The target was a DUF2141 domain-containing protein from Pseudoalteromonas. Its site was a surface of strands and neighbouring loops, rich in aromatic and other nonpolar side chains.

Target sequence: MNTFTRLTTAMITLSSMALSAQAAQLNINLNNVKENQGTIKVAVYDSAKGMKQYQAFEVLEQKADAEQLTFTVMDLAHGDYAVMVYQDLNGDGKLGRNLMGIPNEPYGFSNNPRLMGPPKFAQLAVNVSDTHISTNIELR

Starting minibinder, 69 residues: SDISLSNLSPAEQRAIGQLIMRLAMMSFMRAIRDALRDPDSGLSRRERRRLRRLLRRLERRFYRRFLAD

Co-folded model of the target and the binder:
């Protein structure tokens, strides 16, 4: 295999990976939102390590204008993603004080696991392997 | 309503995940307390003892940390 052939193969492989990485879309459908109360915040993790360290791949927000809301994450590489959601009822933007002052804020996780402790990435993993994948999350 | 990317620092992004985990753990501990207080829960004495130990361990590690913050 000569140098020209190796360079051509690498370029084709890299282009294919780049196109596949930006083709997928994840729709996150939320139920049991408290309508007209603050904002919804969604954190997406693309690995078990990232989730364990709370290093989000992406964080999205949307006003809580309906009891059912959809978030769309575009241009995803194929792979497993974990989704965590909460509703920031007062919208003050101070996360630490919100924890201390606002009990019972709605929250949810992809796959709606029955929690017996902190969830693990594998319990939350949604496999994005097609151009459009949807997951439904029940806030509680 | 409009979806937007959060303009948060890495520390603020980590705080969101930590907050969600704290909310889930508080809900779990509340469920344990409710089961222990319910005489019709169907729990054996051995199961109640296990749940009390678990609850006390969780409270020592998480409630004091959350309240101090």
């Amino acid at each position: 295999m000569n140098t020209f052939t190796r360079l051509t193969t690498a370029m084709i492989t890299l282009s294919s990976m780049a196109l596949s990485a930006q083709a997928a879309q994840l729709n996150i459908n939320l139920n049991n939102v408290k309508e007209n109360q603050g904002t919804i915040k969604v954190a997406v993790y693309d690995s078990a390590k990232g989730m364990k360290q709370y290093q989000a791949f992406e964080v999205l927000e949307q006003k809580a204008d309906a009891e059912q809301l959809t978030f769309t994450v575009m241009d995803l590489a194929h792979g497993d993603y974990a989704v965590m959601v909460y509703q920031d009822l007062n919208g003050d933007g101070k996360l630490g004080r919100n924890l201390m002052g606002i009990p019972n804020e709605p929250y949810g996780f992809s796959n709606n696991p029955r929690l017996m402790g902190p969830p693990k990435f594998a319990q939350l993993a949604v496999n994005v392997s097609d151009t459009h994948i949807s997951t439904n999350i029940e806030l509680r | 309503s409009d979806i937007s990317l959060s303009n948060l620092s890495p520390a603020e992004q980590r705080a969101i995940g930590q907050l969600i985990m704290r909310l889930a753990m508080m809900s779990f501990m509340r469920a344990i307390r409710d089961a222990l207080r319910d005489p019709d829960s169907g729990l054996s004495r051995r199961e109640r003892r296990r749940l009390r130990r678990l609850l006390r361990r969780l409270e020592r590690r998480f409630y004091r940390r959350f309240l101090a913050d």

Every structure and binding outcome described here was computed rather than measured.

## Step 1: Ile3 and Ile20

When isoleucine 3 to tyrosine and isoleucine 20 to leucine went into the binder, predicted affinity fell sharply. Loop residue Ile3 had rested on target Leu60, Gln62 and Phe71, and Ile20, in the first helix, on target Met84, Val85, Tyr86 and Phe109. The variant could not be placed reliably, and either change of shape might have been responsible. The start remained the running best.

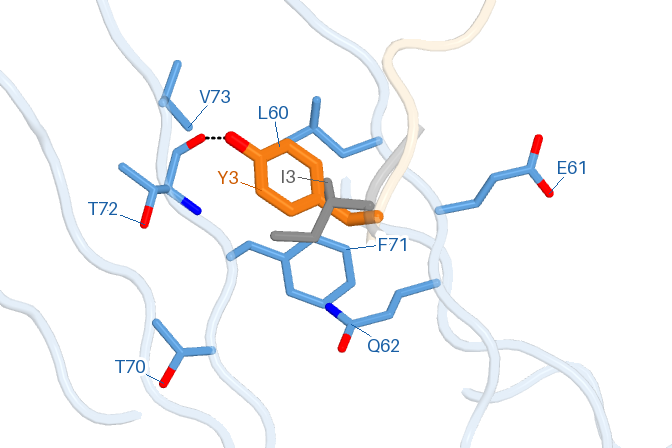
Isoleucine 3 to tyrosine near target Leu60, Gln62 and Phe71, with the old side chain gray, the new orange and target residues blue. Each close-up shows one of several predicted models, with close polar atoms joined by dashes; the text counts only contacts that most of the models share.

## Step 2: Arg22 and Arg30

Evaluated arginine 22 to alanine with arginine 30 to lysine. This binder was predicted to bind about as strongly as the running best. The arginines had only grazed target Leu99 and Asn104, respectively, so there was probably little to lose. Binder Ala22 brushed target Leu95, Lys30 had no stable partner, and neither was kept.

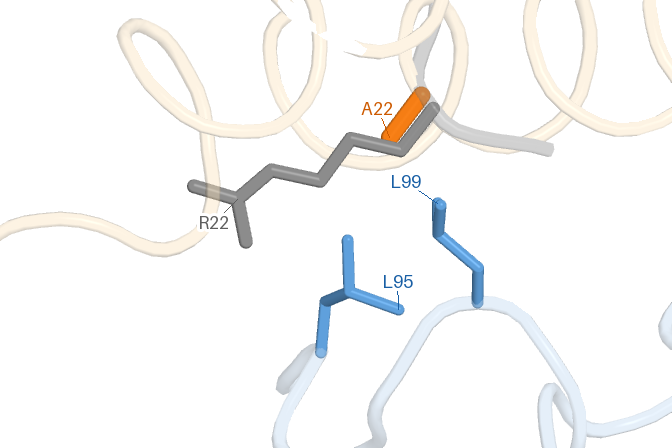
Arginine 22 to alanine near target Leu95 and Leu99.

## Step 3: Ser1 and Met21

With serine 1 to leucine and methionine 21 to alanine, predicted binding went down steeply. Binder Ser1 had hydrogen-bonded to target Gln62, while Met21 had reached among target Tyr54, Met84, Phe109 and Pro119. Alanine may have left that nonpolar space empty, but no dependable complex emerged and the swaps were not separated.

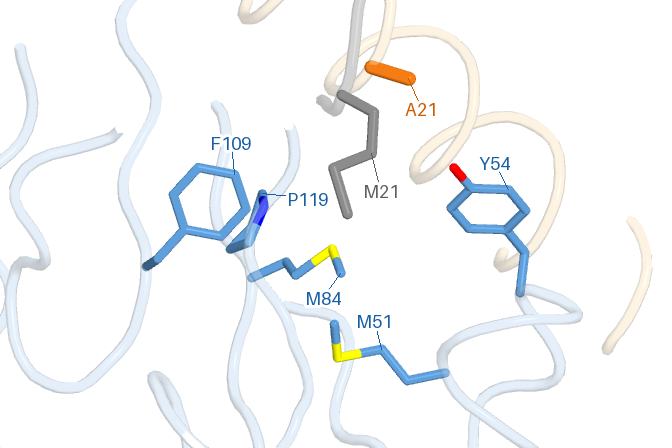
Methionine 21 to alanine, laid onto the earlier pose, near target Tyr54, Met84 and Phe109.

## Step 4: Arg14

Putting in arginine 14 to aspartate lowered predicted affinity greatly. Binder Arg14 had lain against target Tyr54, and the variant had no trustworthy placement. A short, negative side chain probably suited the aromatic ring less than a long, positive one.

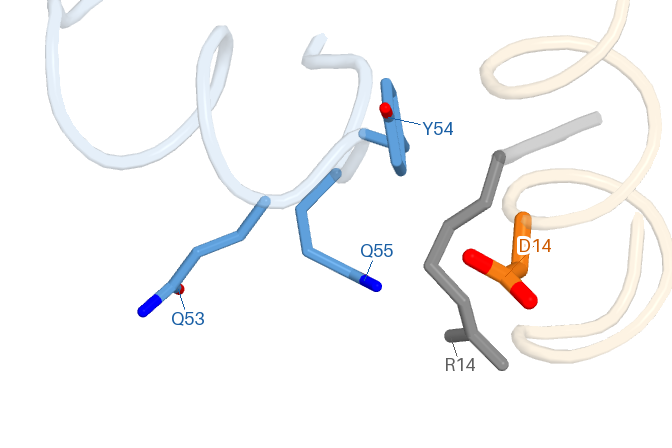
Arginine 14 to aspartate near target Gln53, Tyr54 and Gln55.

## Step 5: Arg22 and Leu23

Evaluated arginine 22 to methionine with leucine 23 to glutamine. Modelled binding was weaker than for the running best. Binder Leu23 had packed against target Tyr86, Glu105 and Tyr107. Glutamine gained hydrogen bonds to that glutamate but lost target Tyr86, while binder Met22 made no lasting contact. The polar bonds may not have repaid the lost nonpolar packing.

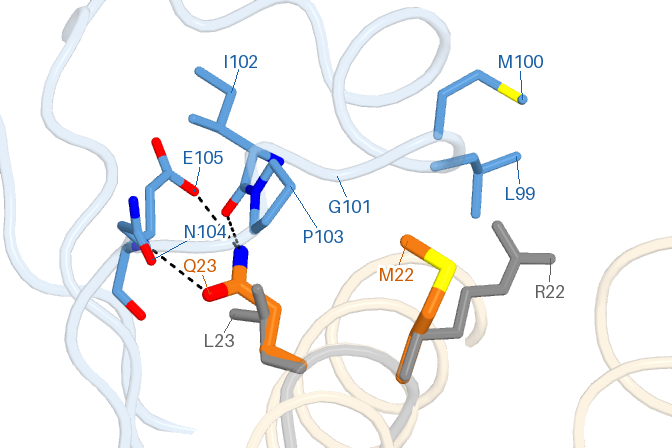
Leucine 23 to glutamine and arginine 22 to methionine near target Leu99, Pro103 and Glu105.

## Step 6: Ile16 and Phe28

With isoleucine 16 to lysine and phenylalanine 28 to isoleucine, computed binding dropped far. Binder Ile16 had sat against target Tyr86 and Leu95, and Phe28 against target Met116. No reliable arrangement was found. Burying a charge could have been costly, as could losing the ring.

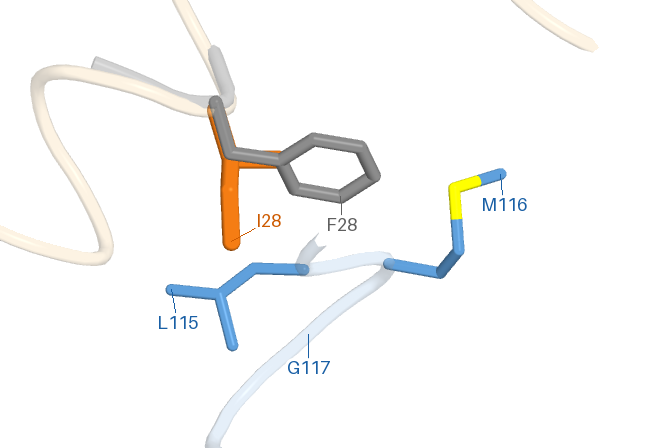
Phenylalanine 28 to isoleucine, laid onto the earlier pose, near target Leu115, Met116 and Gly117.

## Step 7: Ile20 and Ala24

When isoleucine 20 to tyrosine and alanine 24 to tryptophan went in, predicted affinity fell heavily. Binder Ala24 had fitted against target Tyr107 and Phe109, one helical turn from Ile20. Two bulky rings probably could not fit on this face, though the model gave no credible complex to inspect.

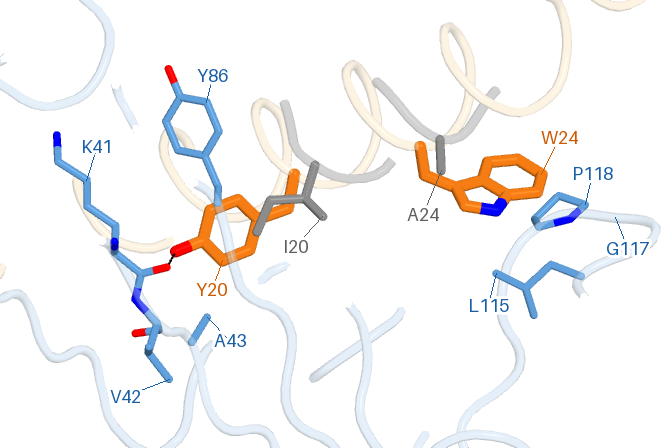
Isoleucine 20 to tyrosine and alanine 24 to tryptophan near target Ala43, Tyr86 and Pro118.

## Step 8: Arg14

Evaluated arginine 14 to tryptophan. This binder was predicted to bind more weakly than the running best. Tryptophan still met target Tyr54, and binder Leu8 gained target Val59, so the contacts did not explain the decline. Arginine had outperformed both an acid and an aromatic, perhaps through its flexible reach and positive charge.

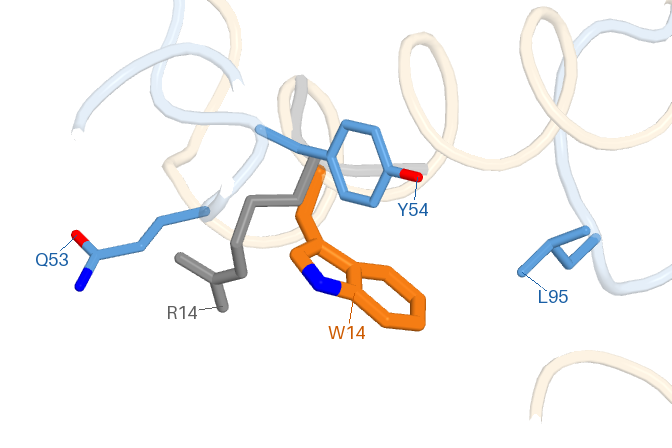
Arginine 14 to tryptophan near target Gln53, Tyr54 and Leu95.

## Step 9: Met21

With methionine 21 to lysine, expected binding went down sharply. The variant's placement was uncertain. Lysine has similar reach to methionine, so the likely problem was a charge among target Tyr54, Met84, Phe109 and Pro119.

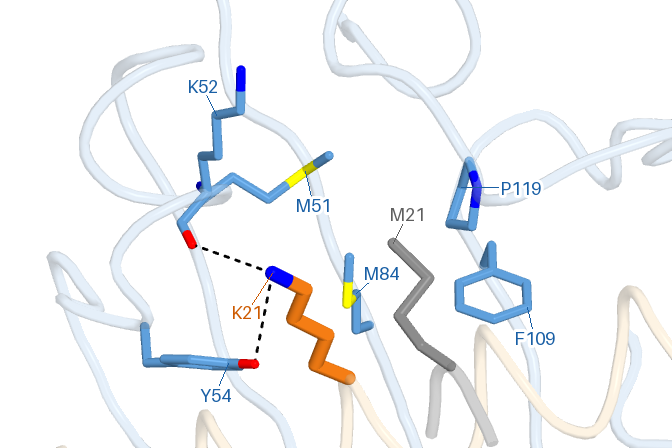
Methionine 21 to lysine near target Tyr54, Met84, Phe109 and Pro119.

## Step 10: Leu23 and Ser27

Introducing leucine 23 to aspartate and serine 27 to phenylalanine cut predicted affinity severely. No convincing complex formed in the model. Aspartate may have been repelled by target Glu105, and phenylalanine lacked the hydroxyl of binder Ser27, which had hydrogen-bonded to target Tyr107.

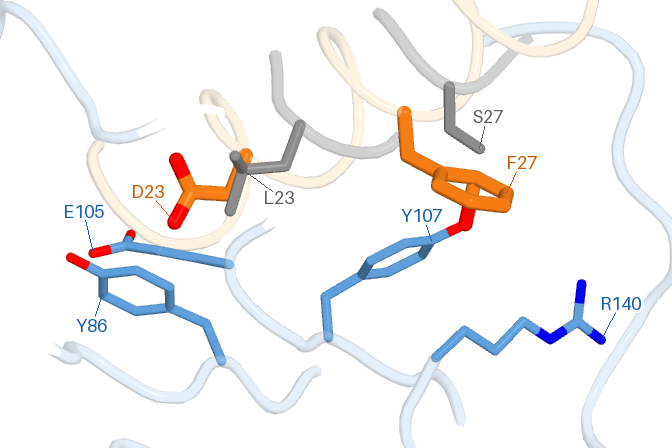
Leucine 23 to aspartate and serine 27 to phenylalanine near target Tyr86, Glu105 and Tyr107.

## Step 11: Ile20

Evaluated isoleucine 20 to methionine. Computed binding was far weaker than for the running best, still the start. The variant had no reliable placement. Both side chains are nonpolar, which suggested that the patch around target Met84, Tyr86 and Phe109 preferred isoleucine's compact, branched shape.

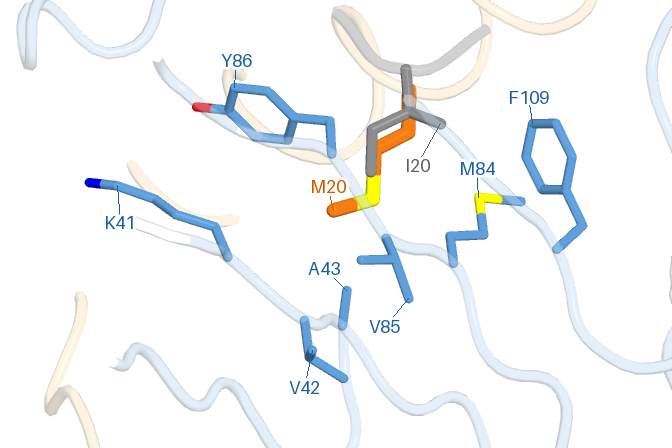
Isoleucine 20 to methionine near target Met84, Val85, Tyr86 and Phe109.

## Step 12: Asp2 and Leu54

With aspartate 2 to serine and leucine 54 to histidine, predicted binding went up. Binder Asp2 had only skimmed the strand around target Glu61, possibly repelled by it, whereas Ser2 settled on target Gln62 and Phe71. Binder Ile3 and Leu5 gained backbone hydrogen bonds with target Glu61 and Val59, although Ile3 lost some packing.

In the binder's second helix, Leu54 had lacked a steady partner, but His54 lay against target Met116 and hydrogen-bonded to its backbone. Either swap could have supplied the gain, and both entered the new running best.

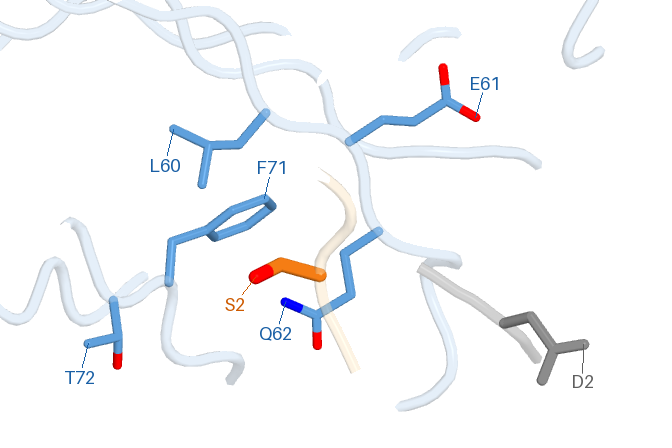
Aspartate 2 to serine, with the old binder laid onto the new pose, near target Glu61, Gln62 and Phe71.

## Step 13: Ile20 and Leu58

When isoleucine 20 to methionine and leucine 58 to glutamine went in, predicted affinity fell. Binder Met20 reached target Ala43 but gave up Phe109, and binder Met21 and Ala24 each lost packing. Position 58 stayed marginal to the interface. As in step 11, methionine seemed a poorer fit, though glutamine may have contributed.

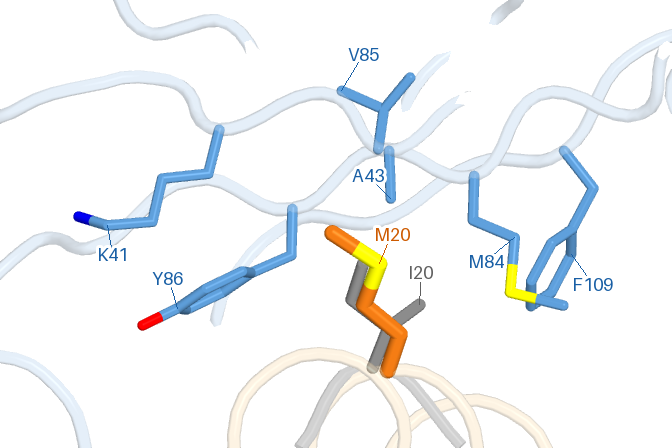
Isoleucine 20 to methionine near target Ala43, Met84, Tyr86 and Phe109.

## Step 14: Leu5 and Leu58

Evaluated leucine 5 to serine with leucine 58 to methionine. This binder was expected to bind more weakly than the running best. Binder Leu5 had covered target Val59 and Glu61, but serine hardly reached that strand, and the backbone bonds from binder positions 3 and 5 disappeared. Position 58 remained peripheral. Leucine's side chain may have held the loop in register.

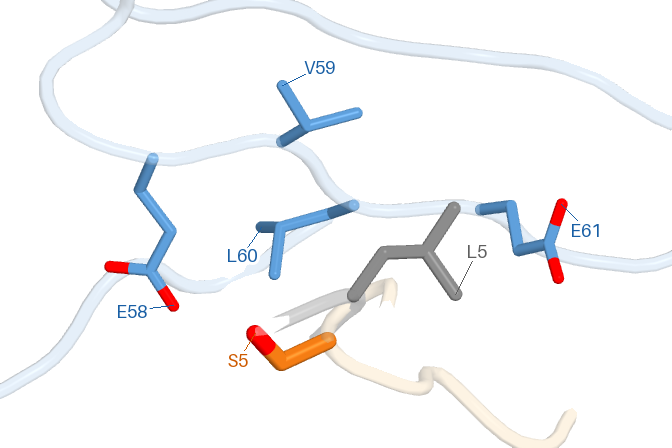
Leucine 5 to serine near target Glu58, Val59 and Glu61.

## Step 15: Phe28

With phenylalanine 28 to isoleucine, modelled binding went up, and the swap was kept. Both side chains met target Leu115, Met116 and Gly117, so the contacts alone did not explain the gain. The result pointed to binder Lys16 as the likelier trouble in step 6, although the background had since changed.

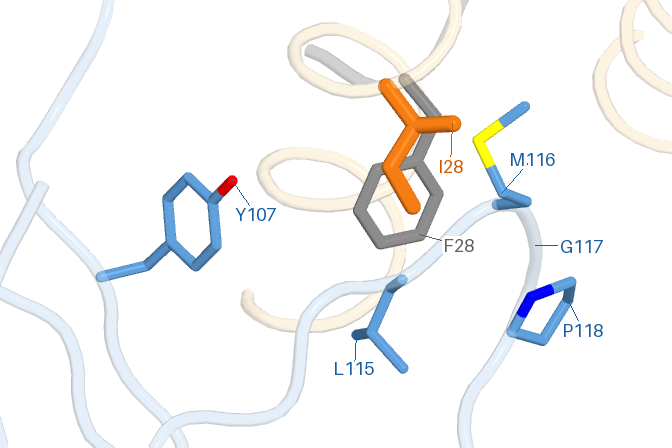
Phenylalanine 28 to isoleucine near target Leu115, Met116 and Gly117.

## Step 16: Gln13 and Arg61

Putting in glutamine 13 to isoleucine and arginine 61 to glutamate raised predicted affinity. Binder Gln13 had brushed target Tyr54 and Ala56, while isoleucine nestled against target Gln55 and Ala56, plausibly burying more nonpolar surface. Position 61 stayed on target Pro118. New hydrogen bonds joined binder Arg22 to the backbone of target Asn98 and Leu99, and binder Arg65 to target Tyr54. Both swaps were carried forward, their separate effects unresolved.

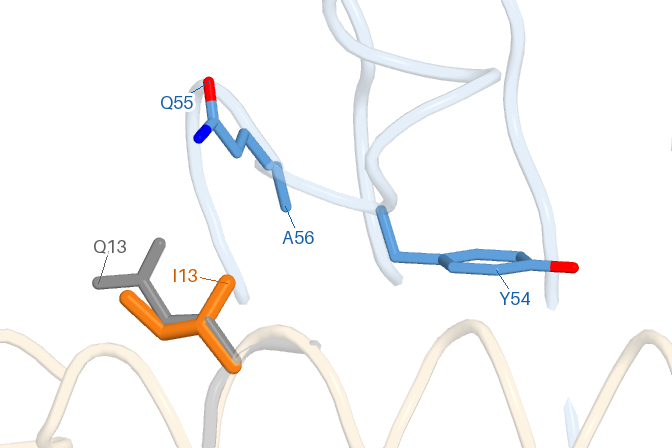
Glutamine 13 to isoleucine near target Tyr54, Gln55 and Ala56.

## Step 17: Ile20 and His54

Evaluated isoleucine 20 to alanine with histidine 54 to tyrosine. Predicted binding was weaker than for the running best. Tyrosine preserved histidine's contacts with target Met116, but alanine scarcely reached the patch isoleucine had filled. That lost packing was the likelier cause.

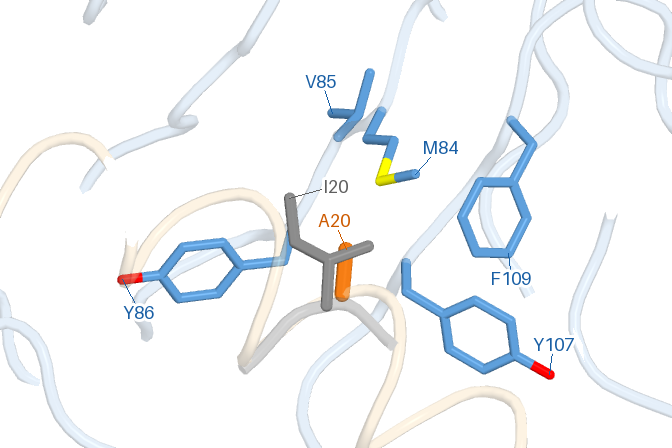
Isoleucine 20 to alanine near target Met84, Tyr86 and Phe109.

## Step 18: Ser1 and Arg30

With serine 1 to alanine and arginine 30 to glutamate, computed binding stayed about level. Binder position 1 still only grazed target Glu61 and Gln62, and Glu30 had no stable contact. Binder Arg22 lost its hydrogen bonds, suggesting that they added little. Neither swap was kept.

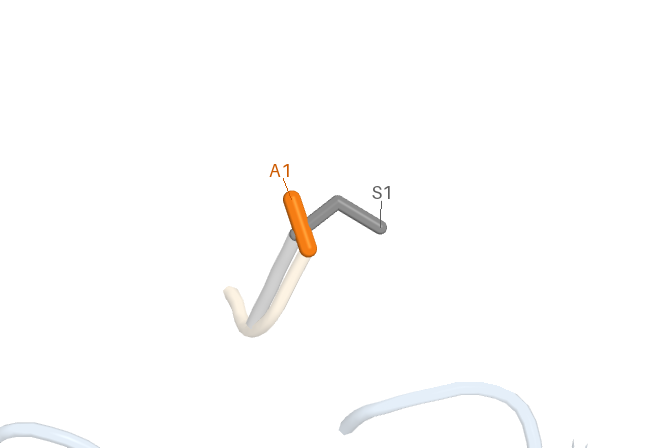
Serine 1 to alanine, with no target residue close enough to draw.

## What the predictions favored

The best design came from step 16 and was predicted to bind far better than the start, with a confidently modelled interface. It carried aspartate 2 to serine, glutamine 13 to isoleucine, phenylalanine 28 to isoleucine, leucine 54 to histidine and arginine 61 to glutamate.

Final sequence: SSISLSNLSPAEIRAIGQLIMRLAMMSIMRAIRDALRDPDSGLSRRERRRLRRHLRRLEREFYRRFLAD

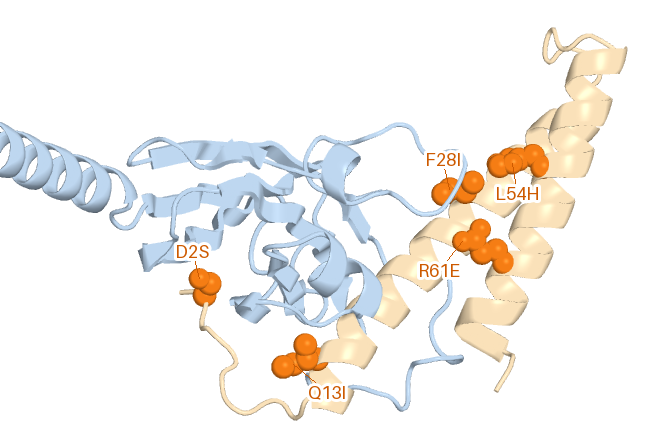
The final complex, with the target pale blue, the binder pale orange and side chains that differ from the start as orange spheres.

The predictions favored a largely nonpolar face on the binder's first helix, with branched Ile20 and uncharged Met21 over target Met84 and its neighbours. Around them, the best design had aliphatic side chains at 13, 16, 23 and 28, small Ala24 and Ser27 against target Tyr107, and Arg14 against target Tyr54.

At the edges, they favored a binder loop with Ser2 and Leu5, paired backbone to backbone with target Val59 and Glu61, and a second helix reaching target Met116 and Pro118. Much of this evidence came from paired swaps. Binder positions 22 and 30 appeared tolerant. The changes to avoid, as modelled, were reshaping Ile20, replacing Arg14 or charging position 21, and probably also shortening Leu5, putting polar groups at 16 or 23, or adding bulk at 24 or 27.